Student: The target is a circadian clock KaiB family protein from an unclassified Mesorhizobium: MTRKLRADAPVRLRLYVAGDSPAMQTALECRHMILQRLGSRIEIEVIDILEDRHAARSAGILAAPTLSDDTQSPPRRLVGYLGAPEDVLGHFDLLGIGATS

The starting antibody Fv is: VH: EVQLQESGPSLVKPSQTLSLTCSVTGDSSTGVRWSWIRKFPGNKLEYMGYIFDDGDTAYHPSLKSRISITRDTSKNQYYLQLNSVTTEDTATYYCARSYRDYWGQGTSVTVSS VL: DIVLTQSPATLSVTPGDSVSLSCRASQSVGFLLHWYQQKSHESPRLLIKYADDLASGIPSRFSGSGSGTDFTLSINSVETEDFGMYFCQQRYNGIWTFGGGTKLEIK

This is the structural model for those sequences.
């Protein structure tokens, strides 16, 4: 199934983190860079699974960090290293949206 | 809608134990962290500690020797006990659920002889 | 332990003014910095999470910026309902740390 991009509906992702380790800080920095590039065209909600175990269980999250498009079935996910924004954008088919806002 | 309500005495004497209850309605409250926070005169906030519904707790280091947070999941209630209070424990006490940021209304406690 | 220092302690403004509130962390916290609002006789309310992410239901006149040790909460065109206390908050090792607060009051 091909994802549809709409100009007036932002892409919604979830970033699952666990605490404040260097890997989690790298993931949050990557999120920040993606938000700066895509502006209002993307939203990335952060969920700390150490504070909300129910969210982790309901989404089937087994590892952190995990960036997920939970709007798809099955969810499209990237698990582990999230320090390369270009690779992350490529994984979610977002490279063609561009940096202009 | 989720609602949190703190209850307990408004006046406690020095050296006594302060006991407060947080009553939660509108949510099953599983898998999330329930916290106690207090606000001193002068508008300073202090995080006191948390409990999960499975009994996991953690406490601010400055309070660890005199604080206890417990729960009764059948009543959907969370309890704060603070031993050996002094006038420096005078504050407004809040319970909160960090997920979705629900806070109680707060209950004012004065420690005075 | 991480210390959060907020400035100014009090900020007196007229509705319609734009203002900035500062929070400085004693060591780098990356983007792990949150902002709360507490109006008179109300409970604290989350405004900004992770330095710059506006919480659900918060008006767009609020915005956050910064990373590392220096953070700013900005209010574009203050409204009468915005007066009250503002706290920055950090979570470290499961424990929350709050700044000393900034009181936003009517001039």
């Amino acid at each position: 199934m091909t994802r549809k991009l709409r100009a007036d509906a932002p892409v919604r992702l979830r970033l699952y983190v666990a605490g404040d380790s260097p890997a989690m800080q790298t993931a949050l920095e990557c999120r920040h860079m993606i938000l700066q590039r895509l502006g209002s065209r993307i939203e990335i909600e952060v969920i700390d699974i150490l504070e909300d175990r129910h969210a982790a269980r309901s989404a089937g999250i087994l590892a952190a960090p995990t960036l997920s498009d939970d709007t798809q079935s099955p969810p499209r996910r990237l698990v582990g290293y999230l320090g390369a924004p270009e690779d992350v954008l490529g994984h979610f088919d977002l490279l063609g949206i561009g940096a202009t806002s | 809608e989720v609602q949190l309500q703190e209850s307990g005495p408004s006046l406690v004497k020095p050296s006594q134990t302060l006991s407060l209850t947080c009553s939660v309605t509108g949510d099953s409250s599983t898998g999330v962290r329930w916290s106690w926070i207090r606000k001193f005169p002068g508008n300073k906030l202090e995080y006191m500690g948390y409990i999960f519904d499975d009994g996991d707790t953690a406490y601010h280091p400055s309070l660890k020797s005199r604080i206890s947070i417990t729960r009764d999941t059948s009543k959907n209630q969370y309890y704060l006990q603070l031993n050996s209070v002094t006038t420096e424990d005078t504050a407004t006490y809040y319970c909160a659920r960090s997920y979705r940021d629900y806070w109680g209304q707060g209950t004012s406690v004065t420690v005075s002889s | 332990d991480i210390v959060l220092t907020q400035s100014p302690a009090t900020l007196s403004v007229t509705p319609g003014d734009s203002v900035s509130l500062s929070c400085r962390a004693s060591q780098s916290v990356g983007f792990l910095l949150h902002w709360y609002q507490q109006k008179s006789h109300e409970s604290p309310r989350l405004l900004i999470k992770y330095a710059d992410d506006l919480a659900s239901g918060i008006p767009s006149r609020f915005s956050g910026s910064g990373s590392g040790t220096d953070f700013t909460l900005s209010i574009n065109s203050v409204e009468t309902e915005d007066f009250g206390m503002y706290f920055c908050q950090q979570r470290y090792n499961g424990i929350w740390t709050f700044g000393g607060g900034t009181k936003l009051e009517i001039k």

Tutor: All structures and binding outcomes here come from computation, not from measurement.

Student: Numbering sequentially along each chain, the first trial is heavy R33F/light D53R. What happens?

Tutor: Predicted affinity is far lower. In the starting design, our baseline, heavy R33 forms a salt bridge with target E51 and a hydrogen bond to the backbone of target L50, while light D53 pairs with target R31. Phenylalanine cannot make those polar contacts, and the new arginine would face a like charge. The variant cannot be placed reliably, and either swap could be responsible.

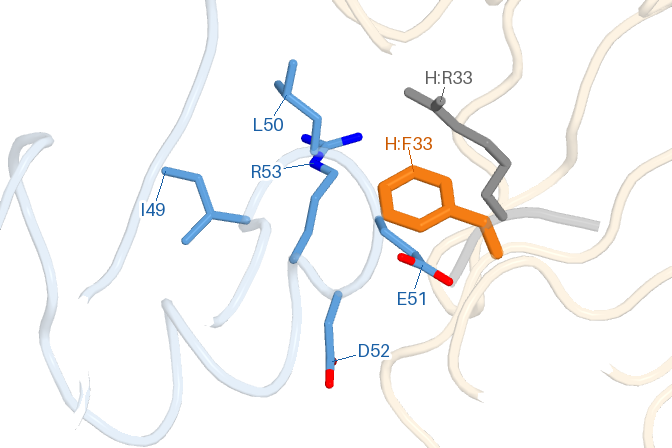
Heavy R33F beside target L50, E51 and D52, with the old side chain gray, the new one orange and target residues blue. The close-ups each come from a single predicted structure, whose polar contacts are dashed; the text follows the consensus of the predictions, so the two can differ.

Student: What about heavy R33P/heavy D54A?

Tutor: Computed binding goes down sharply, leaving no trustworthy bound structure. The swaps remove the charges that pair with target E51 and R53, and proline may also distort the backbone. This trial cannot separate those effects.

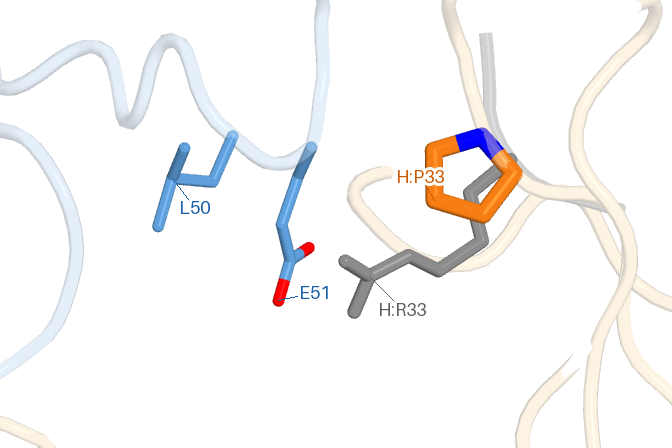
Heavy R33P laid onto the baseline pose, with target L50 and E51.

Student: And light R91K?

Tutor: Predicted affinity is about the same, so the baseline stays. In CDR-L3, lysine lies against target E51 and forms a salt bridge, just as arginine does. Either positive side chain seems to serve.

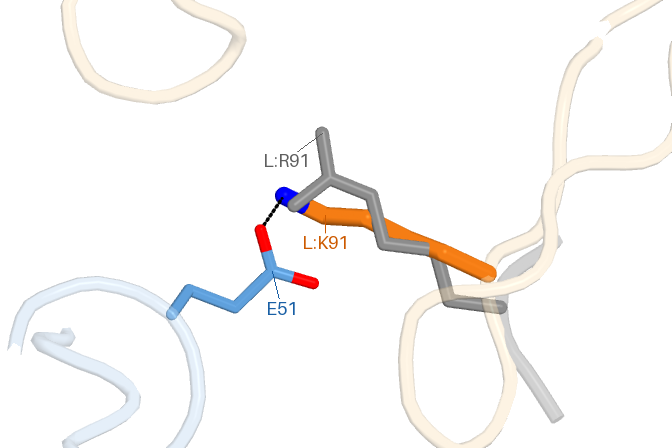
Light R91K with target E51.

Student: How does light L32K fare?

Tutor: Computed binding goes down. This CDR-L1 leucine rests against target D20 and L28, whereas lysine pairs with target D48. The pose shifts, and the losses include heavy R33's hydrogen bond to target L50 and heavy Y99's contact with target D52. The new salt bridge apparently does not repay the disturbance.

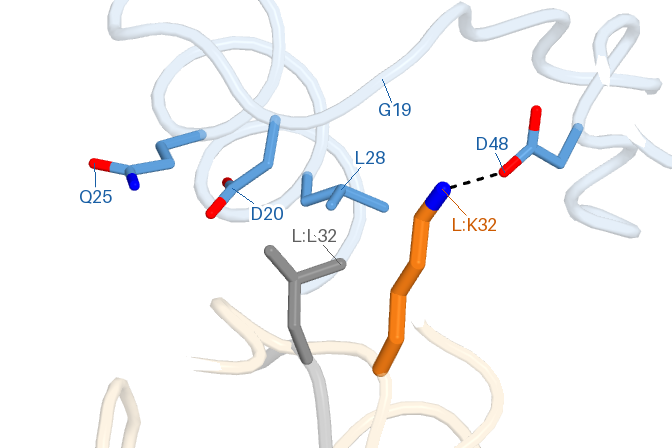
Light L32K among target D20, L28 and D48.

Student: What does heavy R33L do on its own?

Tutor: It leaves predicted affinity far lower, with no dependable placement on the target. This isolates the CDR-H1 arginine. Leucine offers nonpolar bulk, so the likely loss is the charged group that reaches both target E51 and the backbone of target L50.

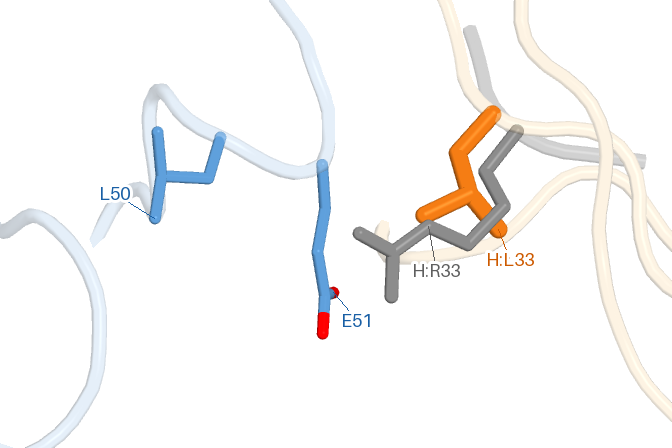
Heavy R33L with target L50 and E51.

Student: In the same loop, what about heavy G31L?

Tutor: Predicted affinity is lower. The backbone hydrogen bond with target R53 survives, and leucine adds packing against target R53 and R57, so the contacts do not explain the decline. Perhaps the loop benefits from glycine's backbone freedom.

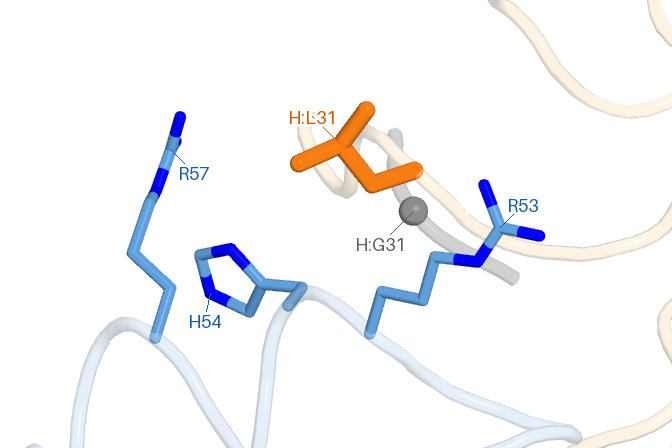
Heavy G31L near target R53, H54 and R57.

Student: What comes of heavy F52L?

Tutor: Computed binding goes down a long way, and the bound arrangement becomes uncertain. In the baseline, this CDR-H2 ring lies against target E51 and R53, both of which make salt bridges to the antibody. Leucine is also hydrophobic, so the ring's size and flat face probably matter.

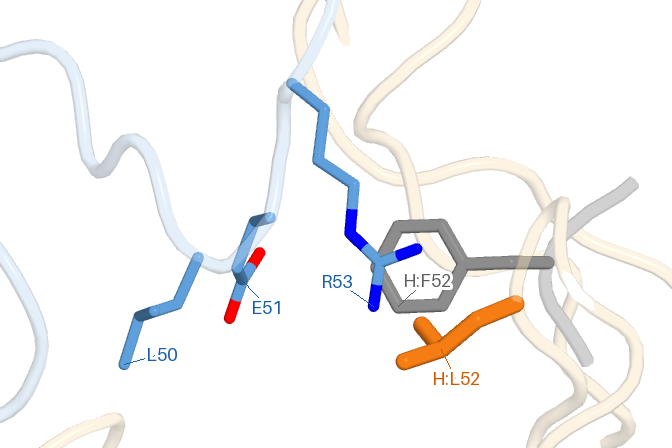
Heavy F52L laid onto the baseline pose, with target L50, E51 and R53.

Student: And heavy D56R?

Tutor: Predicted affinity hardly moves, and the swap is not kept. Aspartate pairs with target R53, while arginine finds no lasting partner. The hydrogen bonds from heavy G31 and R33 to the target backbone also go, as does heavy F52's contact with target E51. New packing may compensate, with heavy T30 against target H54 and heavy V32 against target E51 and R53.

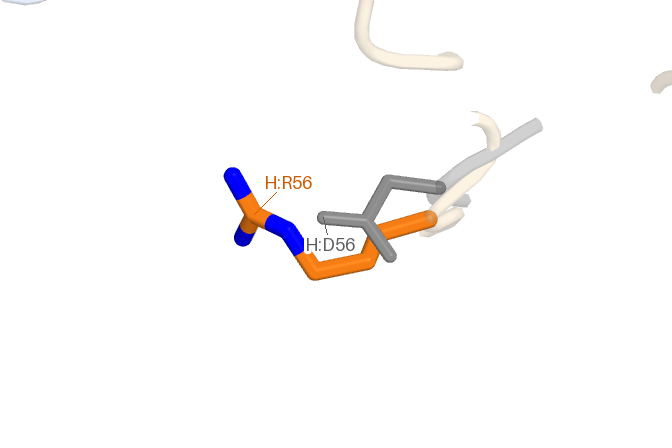
Heavy D56R with the old binder laid onto the new pose, and no target residue near enough to draw.

Student: How about heavy G31Q/heavy R33N?

Tutor: Predicted affinity is much lower, and no reliable pose emerges. Asparagine is polar, but short and neutral, so it cannot reproduce arginine's salt bridge to target E51. That fits the other heavy R33 swaps, although replacing the glycine beside target R53 may contribute.

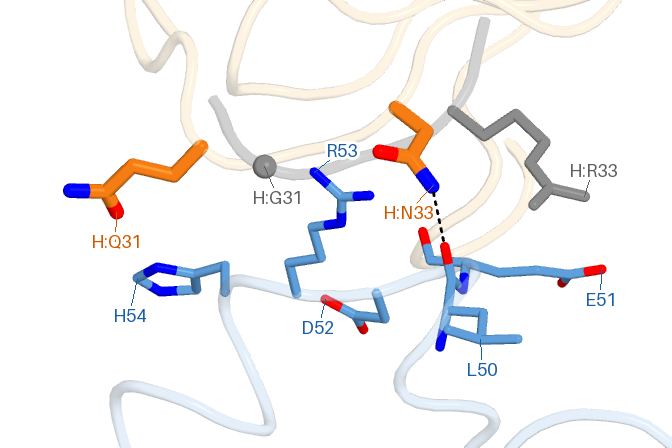
Heavy G31Q/heavy R33N along target L50 through H54.

Student: What does heavy S98T do?

Tutor: Computed binding stays about level, so serine remains. Its hydrogen bond from CDR-H3 to target E51 gives way to a glancing contact from threonine, and heavy F52 loses touch with that glutamate. The hydrogen bond therefore looks dispensable.

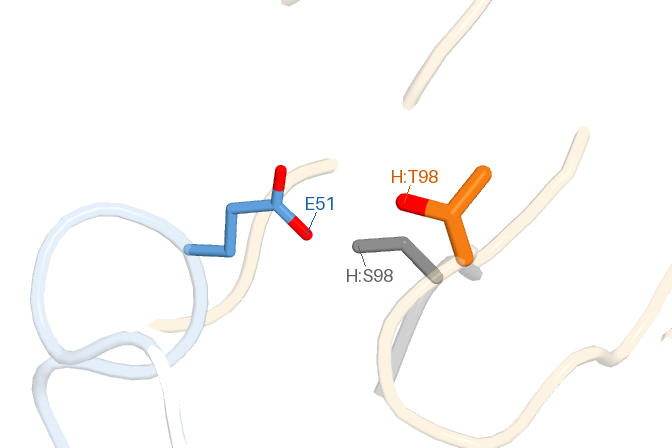
Heavy S98T with target E51.

Student: And heavy D54N/light D52N?

Tutor: Computed binding goes down steeply, and the new contacts cannot be read with confidence. In the baseline, heavy D54 pairs with target R53 and light D52 hydrogen-bonds to target H32. Asparagine keeps roughly the same shape, which suggests that the lost charge matters, but neither swap can be singled out.

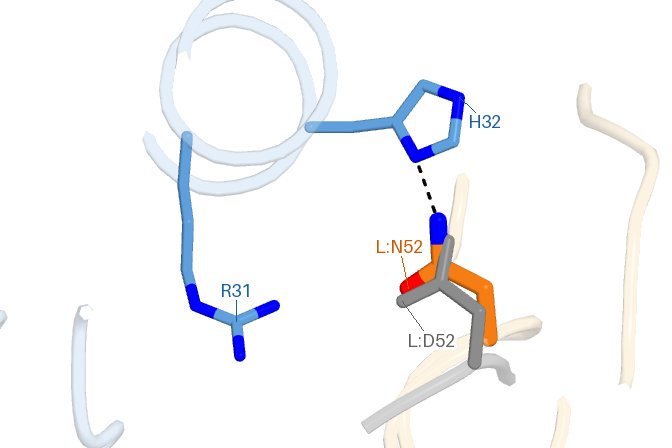
Light D52N near target R31 and H32.

Student: What happens with light Y50H?

Tutor: Predicted affinity is far lower. This CDR-L2 tyrosine spans target L28, on a helix, and target V46, on a strand. Histidine reaches only the valine. The smaller, more polar ring probably covers this hydrophobic patch poorly.

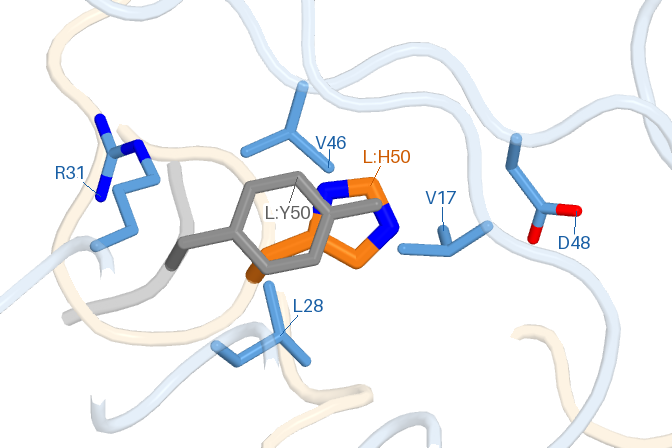
Light Y50H among target V17, L28, R31, V46 and D48.

Student: What about light D52Q/light R91K?

Tutor: Computed binding goes up, and both swaps enter the baseline. Lysine keeps the packing and salt bridge with target E51, while glutamine only grazes target H32, where aspartate makes a hydrogen bond. Since light R91K alone changes little, the gain seems to come from light D52Q, possibly in concert with the lysine. The contacts do not reveal why.

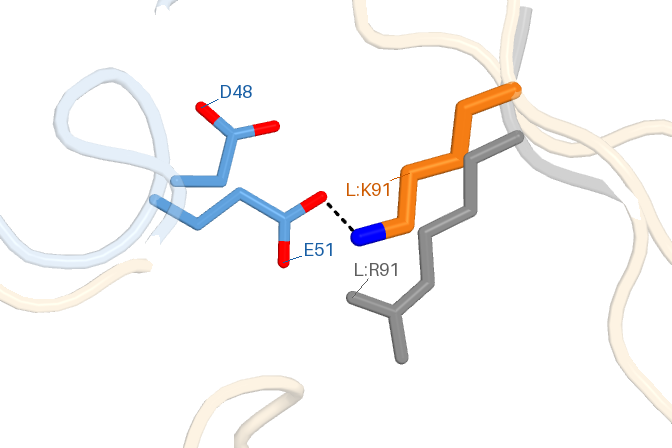
Light R91K with target D48 and E51.

Student: How does heavy Y99P fare?

Tutor: Predicted affinity is higher, making this the baseline. Like tyrosine, proline sits against target D52. Heavy G31 gains a backbone hydrogen bond with target H54, although heavy D54's salt bridge to target R53 and heavy S98's hydrogen bond to target E51 disappear. Proline may restrain CDR-H3 in a shape that seats the neighboring loop better.

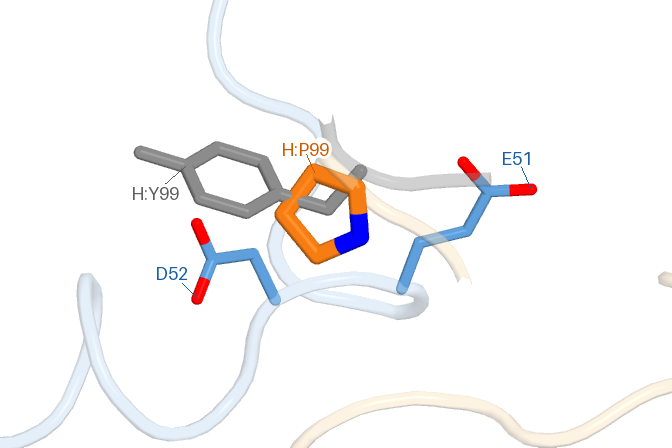
Heavy Y99P with target E51 and D52.

Student: And heavy P99Y/light D53E?

Tutor: Computed binding goes down, so neither swap is kept. Tyrosine still meets target D52, and glutamate preserves the salt bridge to target R31. Heavy D54 pairs with target R53 again, but heavy G31 loses its bond to target H54 and heavy F52 its contact with target E51. Undoing the proline could account for the decline, leaving the effect of light D53E unclear.

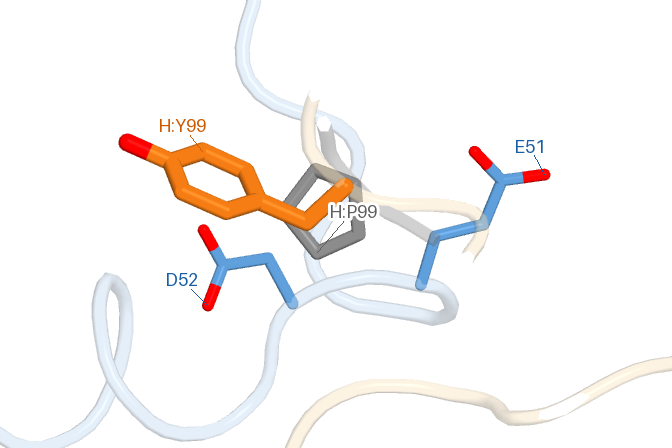
Heavy P99Y with target E51 and D52.

Student: Which design is best overall?

Tutor: The one carrying heavy Y99P/light D52Q/light R91K. Its predicted affinity is far higher than the starting design's, and its interface is modelled with confidence: VH: EVQLQESGPSLVKPSQTLSLTCSVTGDSSTGVRWSWIRKFPGNKLEYMGYIFDDGDTAYHPSLKSRISITRDTSKNQYYLQLNSVTTEDTATYYCARSPRDYWGQGTSVTVSS VL: DIVLTQSPATLSVTPGDSVSLSCRASQSVGFLLHWYQQKSHESPRLLIKYAQDLASGIPSRFSGSGSGTDFTLSINSVETEDFGMYFCQQKYNGIWTFGGGTKLEIK

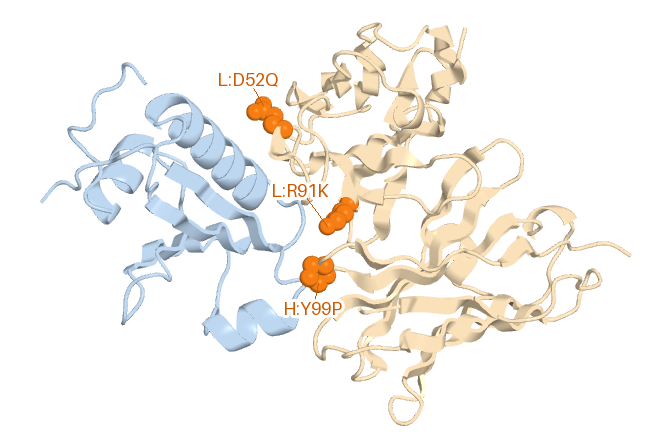
The final complex, with the target pale blue, the binder pale orange and the side chains of heavy Y99P/light D52Q/light R91K as orange spheres.

Student: So what does this target want from a binder?

Tutor: The predictions favor positive charge around target E51: arginine at heavy 33 and lysine or arginine at light 91, joined in the final design by a hydrogen bond from light W96. They favor aromatic rings too, with heavy F52 against target E51 and R53, and light Y50 over target L28 and V46. Along the target's stretch from D52 to H54, they prefer glycine at heavy 31 and proline at heavy 99.

The best design also has leucine at light 32, glutamine at light 52 and an acid at light 53 facing target R31, though that acid is never tested alone. Heavy 56 and 98 tolerate the swaps tried.

For predicted affinity, avoid replacing heavy R33, shrinking either ring, putting lysine at light 32 or leucine at heavy 31, or turning heavy D54 and light D52 into asparagine together. Judge each swap by the whole interface, because an added contact can come with lower computed binding.